# Substitutions in a nanobody designed against a DUF1292 protein

The target was a DUF1292 domain-containing protein from Paenibacillaceae. The site considered here comprised several β-strands, bearing both hydrophobic and polar side chains, and a neighbouring helix rich in glutamate.

Target sequence: MILLVEILEASMVYSKEDGHVGKVAFAVENHKQPYEIMLFSKKGKEWSYSLNFLNEPGGEEDIEAVEELLEDDDIYDQLIEAAKSKLQKEA

Starting nanobody (VHH) sequence: QLQLVESGGGLVQAGGSLRLSCTASGSVYMMGWFRQGPGKEREFVAVIIVDDGSTYYVDSVKGRFTISRDNAKNTLYLQMNSLKSEDTAVYYCAAGESPRYGSFRYWGKGTRVTVSS

Predicted starting complex, target first:
């Protein structure tokens, strides 16, 4: 089946002092432009996020639509796991 | 409408320090700093979550920059130490006003920081 989101880029950095900071660039089916989600977590269990357009500002209704998609655990976890799969721990 | 007013930018020599301030006119859930250097895309710098005081930084500023907030004054600070020429950018204060809108909806006009060698 067709996926609602397409991961374009993902990264994550972890340190004891700063916790986890992730970034995922992604496209959403039928949306005009891609998004960037920043992901924050001290212990990797509970996550806060910041959702923005990747490049240029767009309509607020598009941000709100993606925020509603992120209430779906499958989509939210897909973005989190994409970032975590790129995790590079500091020495 | 939530309003953000930045201050504290300027010209500074490499190795120097600056402190940026940003005052919010209303309640916020999180506040942060972003920056855009010449010919570059905007990048995340630091964020503070208001409720628990958690802070997060981009790797390139760890150990040099400190984000903090005075809750009583609704004022966000960014202490920038050991500045490098690559820190030259317009610095933007940003805020989100509730967990339901986890995105930064509100942005200041920016304050310019120039680091000379």

All structures and changes in binding were computed, and none was measured. Residues are numbered sequentially along each chain, without an antibody numbering scheme. Each step was compared with the parent sequence, meaning the best design up to that point, and all substitutions were made in the binder.

## 1. Y56M and G102R

Y56M, at the end of CDR2, and G102R, in CDR3, were together disfavored by the calculation. They exchanged an aromatic ring for a flexible thioether and added a long cationic side chain. Neither the starting design nor the variant could be placed reliably on the target, so contacts could not explain the difference. The starting sequence was retained.

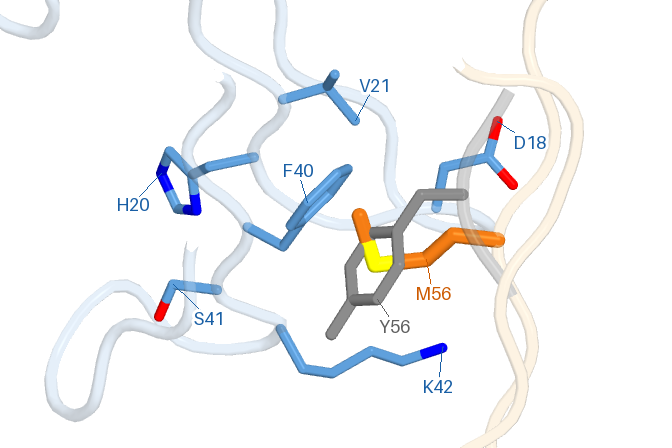
Y56M among target residues V21, F40, S41 and K42, with the old side chain in gray, the new one in orange and the target's residues in blue. Only one of the repeated predictions is pictured each time, with dashes for its possible hydrogen bonds; the text goes by what most predictions agree on, which may be fewer bonds.

## 2. G96A, R100K and Y101D

The CDR3 substitutions G96A, R100K and Y101D were predicted to stabilize the complex and were carried forward. A defined binding mode emerged, although the new residues offered little explanation for it. A96 made no consistent contact, K100 only grazed target Y49, and D101 lay near target E67, a potentially repulsive pairing. An effect on loop conformation was plausible, but no single substitution could be credited.

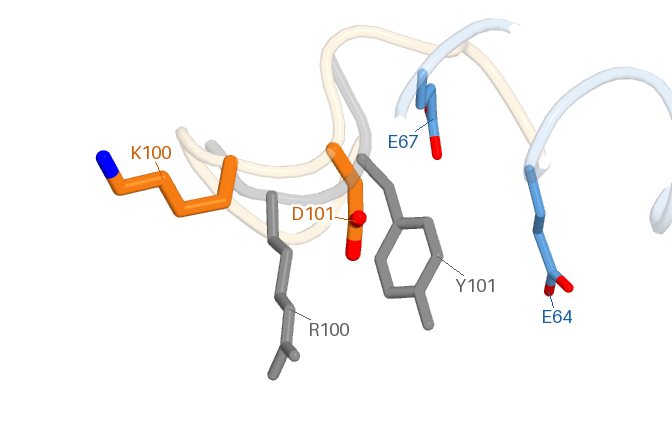
R100K and Y101D with target residues E64 and E67.

## 3. D101H, G102V and F104H

The variant carrying D101H, G102V and F104H ranked lower than the parent sequence and was discarded. In the parent, G102 formed a main-chain hydrogen bond with the backbone of target L51, and F104 rested against target S50. The variant had no dependable placement. Disturbing these strand contacts may have outweighed any benefit from removing the negative charge near target E67.

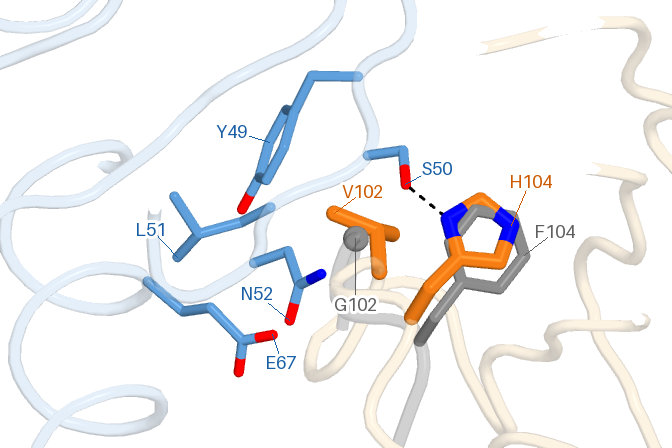
G102V and F104H with target residues Y49, S50, L51 and N52.

## 4. V47F and D101N

Combining V47F with D101N was strongly disfavored by the calculation. V47, in the framework just before CDR2, had lain against target F40, while D101 had faced target E67. The variant's orientation was unresolved. Phenylalanine may have been too large for the space beside the target's ring, although its effect could not be separated from that of neutralizing D101.

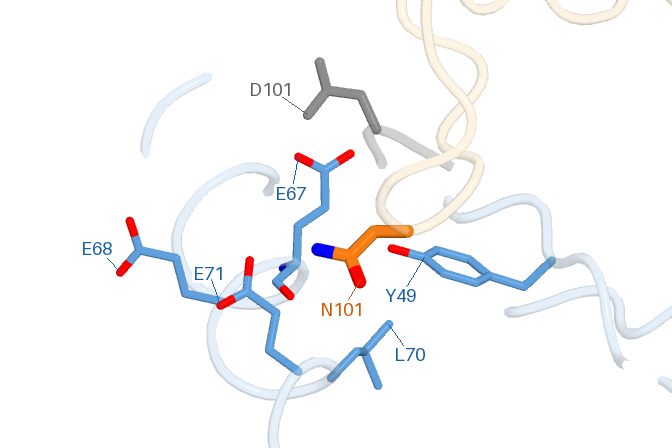
D101N, superimposed on the parent's pose, near target residues Y49, E67, E68 and E71.

## 5. Y56N and G102Y

With Y56N and G102Y, the nanobody was predicted to bind much more weakly. Y56 had spread across target V21, F40, S41 and K42, a surface that a small amide would be unlikely to cover. Tyrosine at 102 also added bulk where the binder's backbone bonded to target L51. Either change might have explained why no reliable complex was obtained.

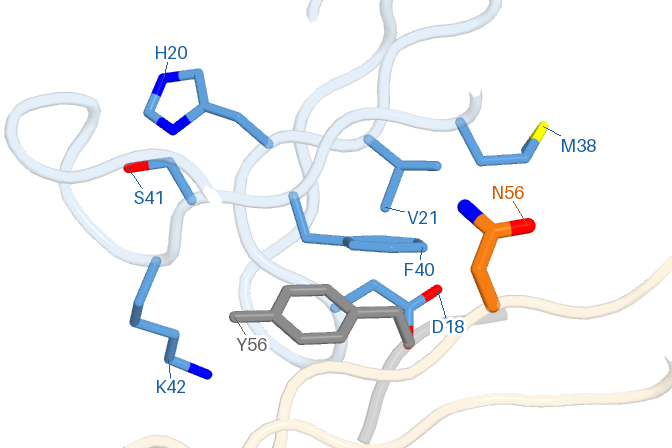
Y56N with target residues V21, M38, F40, S41 and K42.

## 6. F104W

The single substitution F104W ranked far lower and was rejected. F104 had contacted target S50, whereas the tryptophan variant could not be positioned with confidence. Aromatic character alone was therefore insufficient in this parent sequence, perhaps because the loop could not present the larger indole ring without disturbing neighbouring contacts.

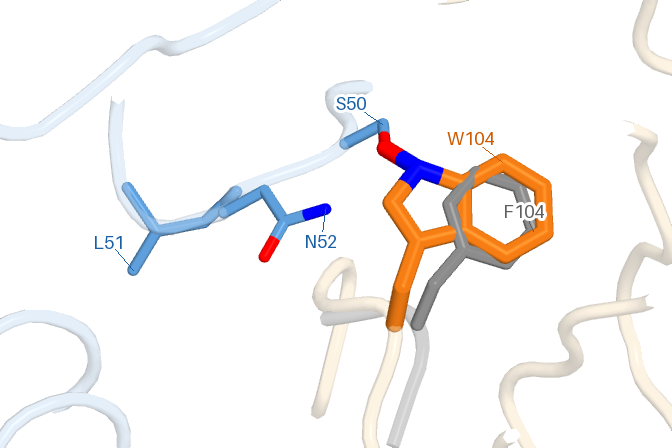
F104W beside target residues S50, L51 and N52.

## 7. M30V, G102D and S103A

M30V in CDR1, together with G102D and S103A, was predicted to destabilize the complex greatly. M30 had touched target S50, G102 had bonded to target L51, and S103 had hydrogen-bonded to target E67 through both backbone and side chain. The variant lacked a defined binding mode. Plausible causes included the shorter side chain at 30, a second carboxylate near the acidic helix, and the missing serine hydroxyl.

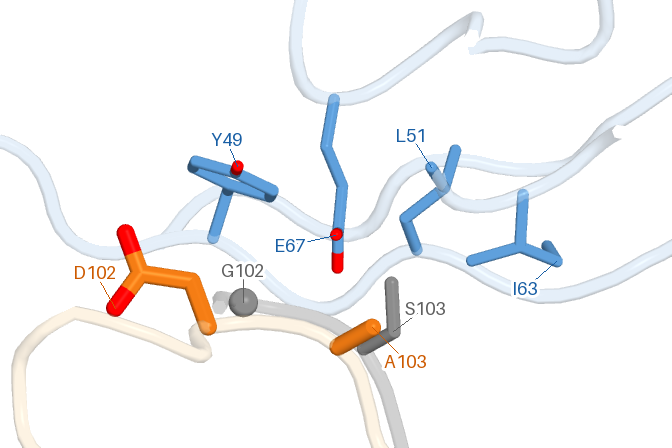
G102D and S103A, overlaid on the parent's pose, with target residues Y49, L51, I63 and E67.

## 8. S103Y and F104S

The pair S103Y and F104S was far inferior by the score. In effect, it moved an aromatic ring one position along CDR3, giving up the serine that bonded to target E67 and the phenylalanine that covered target S50. No trustworthy geometry resulted, and the two contributions could not be distinguished.

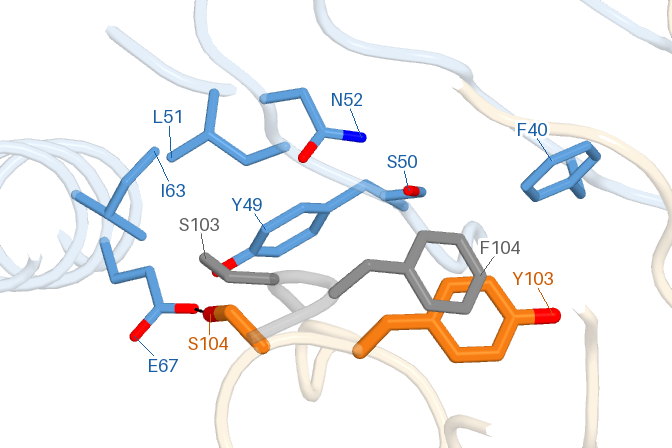
S103Y and F104S with target residues S50, N52, I63 and E67.

## 9. D101L and G102P

D101L with G102P ranked about level with the parent sequence, which was kept. Leucine removed the like-charge pairing with target E67 but made only marginal contact with target E71. Proline lay against target Y49, while the backbone bond from position 102 to target L51 was no longer seen. Gains and losses may have cancelled, but the loop could evidently accommodate proline in the model.

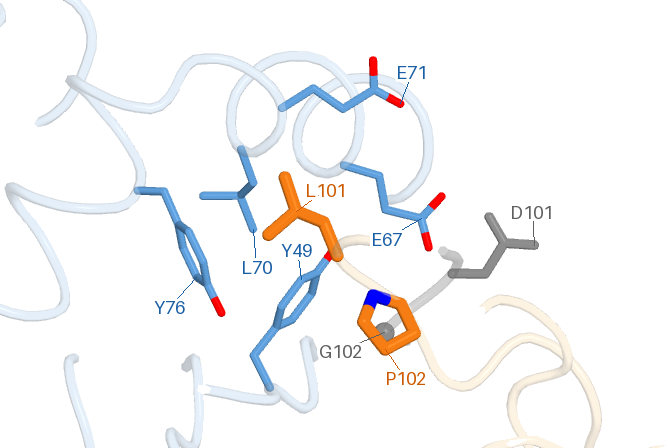
D101L and G102P with target residues Y49, E67, L70 and E71.

## 10. G102P and S103Y

G102P combined with S103Y was predicted to bind much more tightly, and this variant became the parent sequence. P102 preserved glycine's backbone hydrogen bond to target L51 and added contacts with target Y49 and E67. Y103 exchanged serine's hydrogen bonds to target E67 for contact with target N52, F53, E60 and I63, spanning strand and helix.

Elsewhere, binder D101 came against target E67, and binder R105 lost its salt bridge to that residue. Binder D59 lost both its contact with target V13 and its proximity to the like-charged target E90.

Proline restricts backbone rotation and may have held the loop so that tyrosine could cover this broad surface. Both substitutions had appeared earlier with other partners and without benefit, so either they cooperated here or those partners had masked their value.

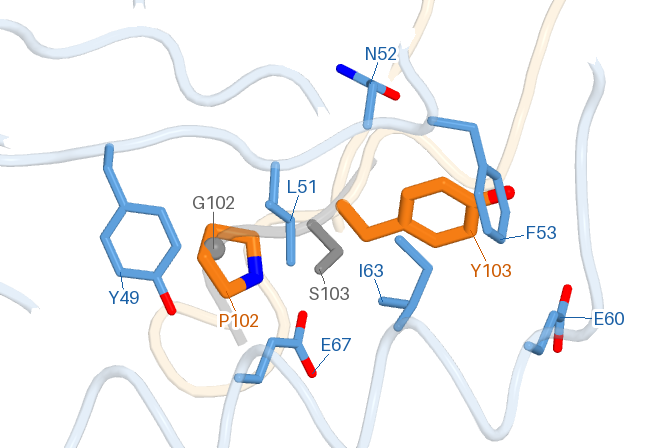
G102P and S103Y with target residues Y49, L51, N52, F53, E60, I63 and E67.

## 11. Y56R and Y103E

Y56R and Y103E together ranked far below the new parent sequence. They removed one tyrosine from the patch around target V21 and F40 and another from that around target F53 and I63, leaving the binder's position uncertain. Charged groups are costly to bury against such surfaces, and E103 may also have been repelled by target E60 and E67.

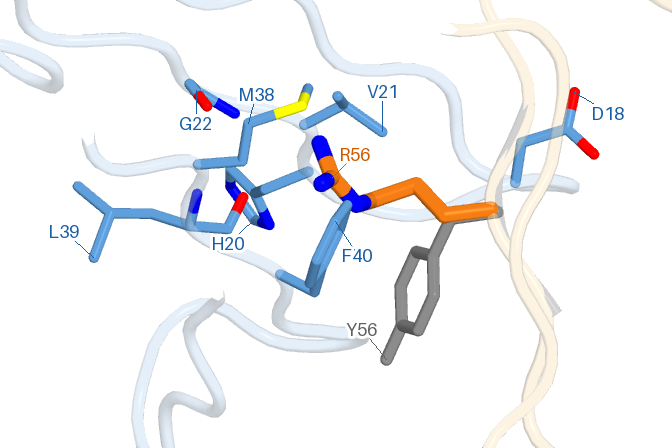
Y56R, placed on the parent's pose, with target residues D18, H20, V21, M38 and F40.

## 12. Y103G

Y103G alone was predicted to destabilize the complex severely. Glycine had no side chain to replace tyrosine's contacts with target N52, F53, E60 and I63, and no convincing arrangement was found. This step isolated the importance of Y103, although added backbone flexibility may have compounded the loss of buried surface.

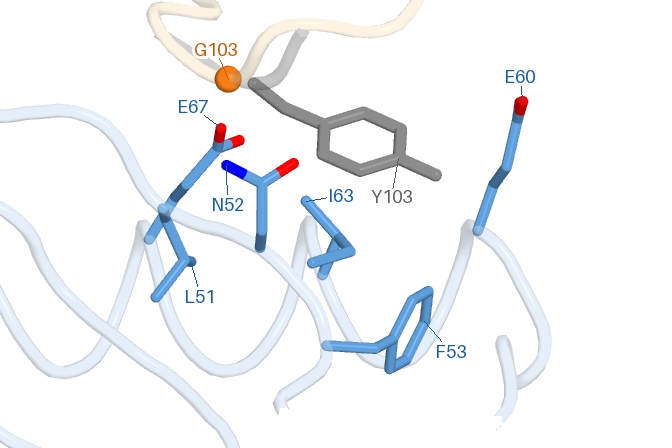
Y103G, superimposed on the parent's pose, with target residues N52, F53, E60 and I63.

## 13. P102W

The calculation strongly disfavored P102W. Proline had fitted against target Y49 and E67 while its backbone bonded to target L51, whereas the tryptophan variant had no settled orientation. A larger hydrophobic surface was thus no substitute, suggesting that compactness or backbone geometry mattered at this position.

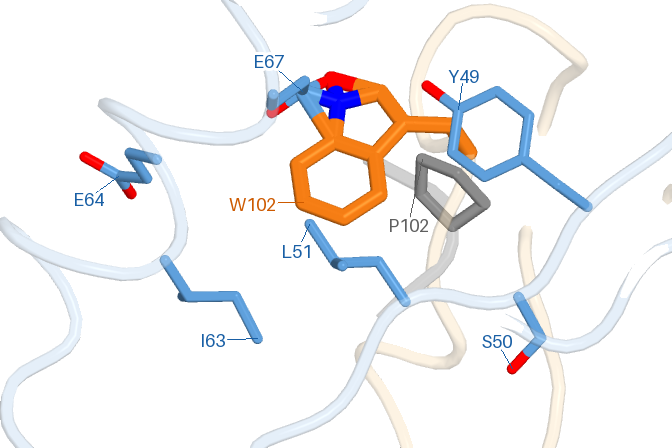
P102W with target residues Y49, L51, I63, E64 and E67.

## 14. M30D and P102L

The variant with M30D and P102L was far inferior by the score. M30 had only brushed target Y49 and S50, while P102 had engaged both strand and helix. No reliable new contacts could be assigned. Leucine lacked proline's backbone constraint, and aspartate brought a charge towards the interface, so either might have been responsible.

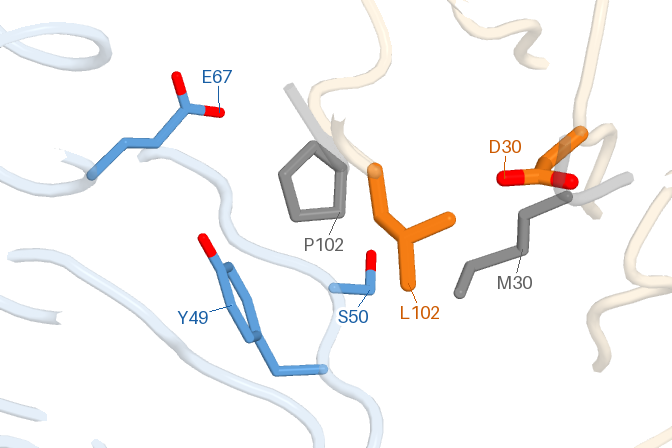
M30D and P102L with target residues Y49, S50 and E67.

## 15. Y56T and Y103L

Y56T with Y103L was predicted to bind far more weakly. The tyrosines had covered separate patches, around target F40 and target F53 respectively, and without them the complex was poorly defined. Unlike step 11, this step introduced no charge, which suggested that at least one position depended on the reach or flat shape of the ring.

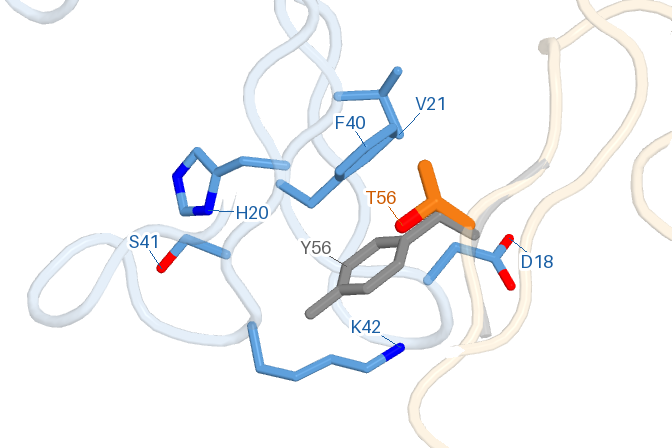
Y56T, overlaid on the parent's pose, with target residues V21, F40, S41 and K42.

## 16. Y29L, T55A and R105N

Y29L, T55A and R105N jointly ranked much lower. Y29 had made slight contact with target S48, the T55 backbone had hydrogen-bonded to target K42, and R105 had lain against target E60 in a salt bridge. The variant could not be placed securely. Since alanine could in principle retain a backbone bond, the lost charge pair was a plausible cause, but it was not tested alone.

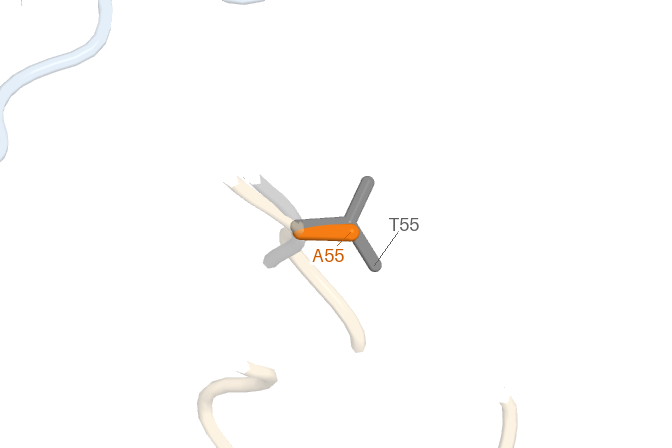
T55A, with no target residue near enough to be drawn.

## 17. Y103D

Y103D was heavily disfavored by the calculation. The ring that had contacted target N52, F53, E60 and I63 gave way to a short carboxylate, and the binding mode became indeterminate. Repulsion from the acidic helix may have contributed, although the glycine variant suggested that losing the ring could suffice.

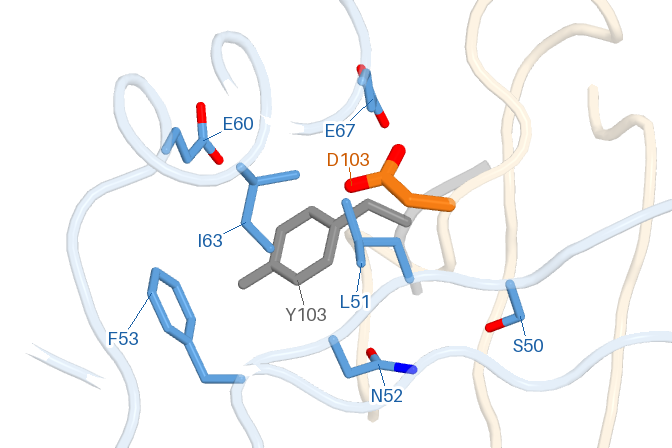
Y103D with target residues N52, F53, E60, I63 and E67.

## 18. F104W

F104W, now made in the parent sequence from step 10, was predicted to stabilize the complex and was retained. Phenylalanine had simply rested against target S50. Tryptophan contacted both target S50 and N52, formed a hydrogen bond to that serine, and paired its backbone with that of target L51. Binder M30 also settled against target S50, and binder D59 regained contact with target V13.

The indole offered a larger surface and a hydrogen-bond donor that phenylalanine lacked. Yet the same substitution had ranked far lower in step 6. The two parents differed only by G102P and S103Y, so one or both presumably arranged the loop to accommodate it.

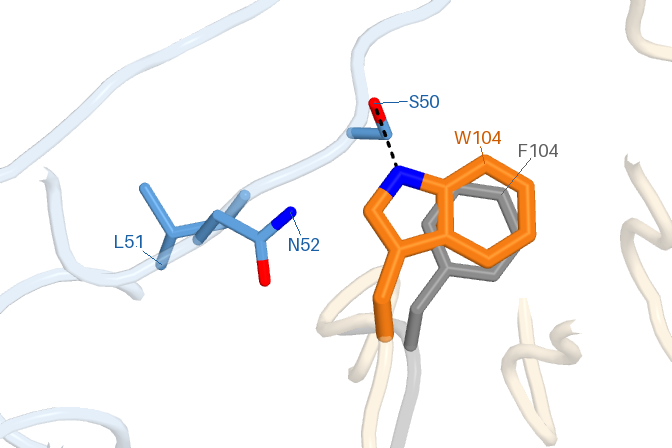
F104W with target residues S50, L51 and N52.

## The final design and the preferences of the target

The best design came from step 18 and ranked far above the starting sequence, with a confidently predicted interface. It carried G96A, R100K, Y101D, G102P, S103Y and F104W.

Final sequence: QLQLVESGGGLVQAGGSLRLSCTASGSVYMMGWFRQGPGKEREFVAVIIVDDGSTYYVDSVKGRFTISRDNAKNTLYLQMNSLKSEDTAVYYCAAAESPKDPYWRYWGKGTRVTVSS

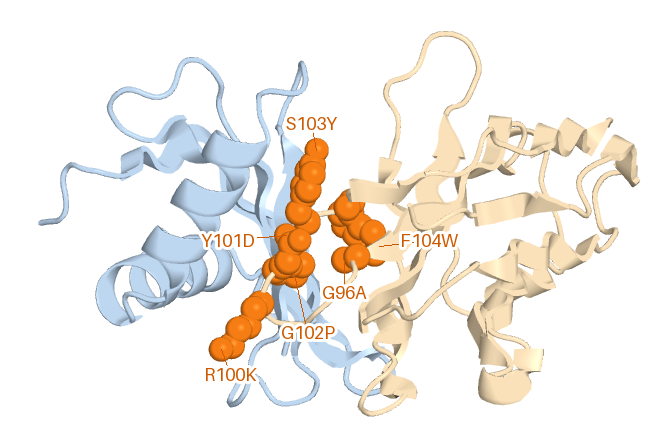
The final complex, with the target in pale blue, the binder in pale orange and the side chains that differ from the start as orange spheres.

The predictions favored a CDR3 that hydrogen-bonded to the target's backbone at L51 and covered the surrounding surface. This called for a compact, constrained proline at binder position 102, against target Y49 and E67, and a tyrosine at 103, against target N52, F53 and I63. Tryptophan at 104 was favored only once that pair was present. Cationic binder R105 complemented target E60, whereas D101 remained near the like-charged target E67 and was never shown to be beneficial by itself.

A second, largely hydrophobic contact centred on target F40, which was met by binder M30, F44, V47 and Y56. Binder T55 and Y56 added hydrogen bonds to target K42, while binder D59 and K62 touched target V13 and D18, respectively. The calculations supported keeping methionine at 30, a small hydrophobic residue at 47 and tyrosine at 56, although these positions were only varied alongside others.

By these predictions, the changes to avoid were bulky or charged residues at 102, small or acidic residues in place of Y103, and combinations that removed Y56, R105 or the hydrophobic ring at 104.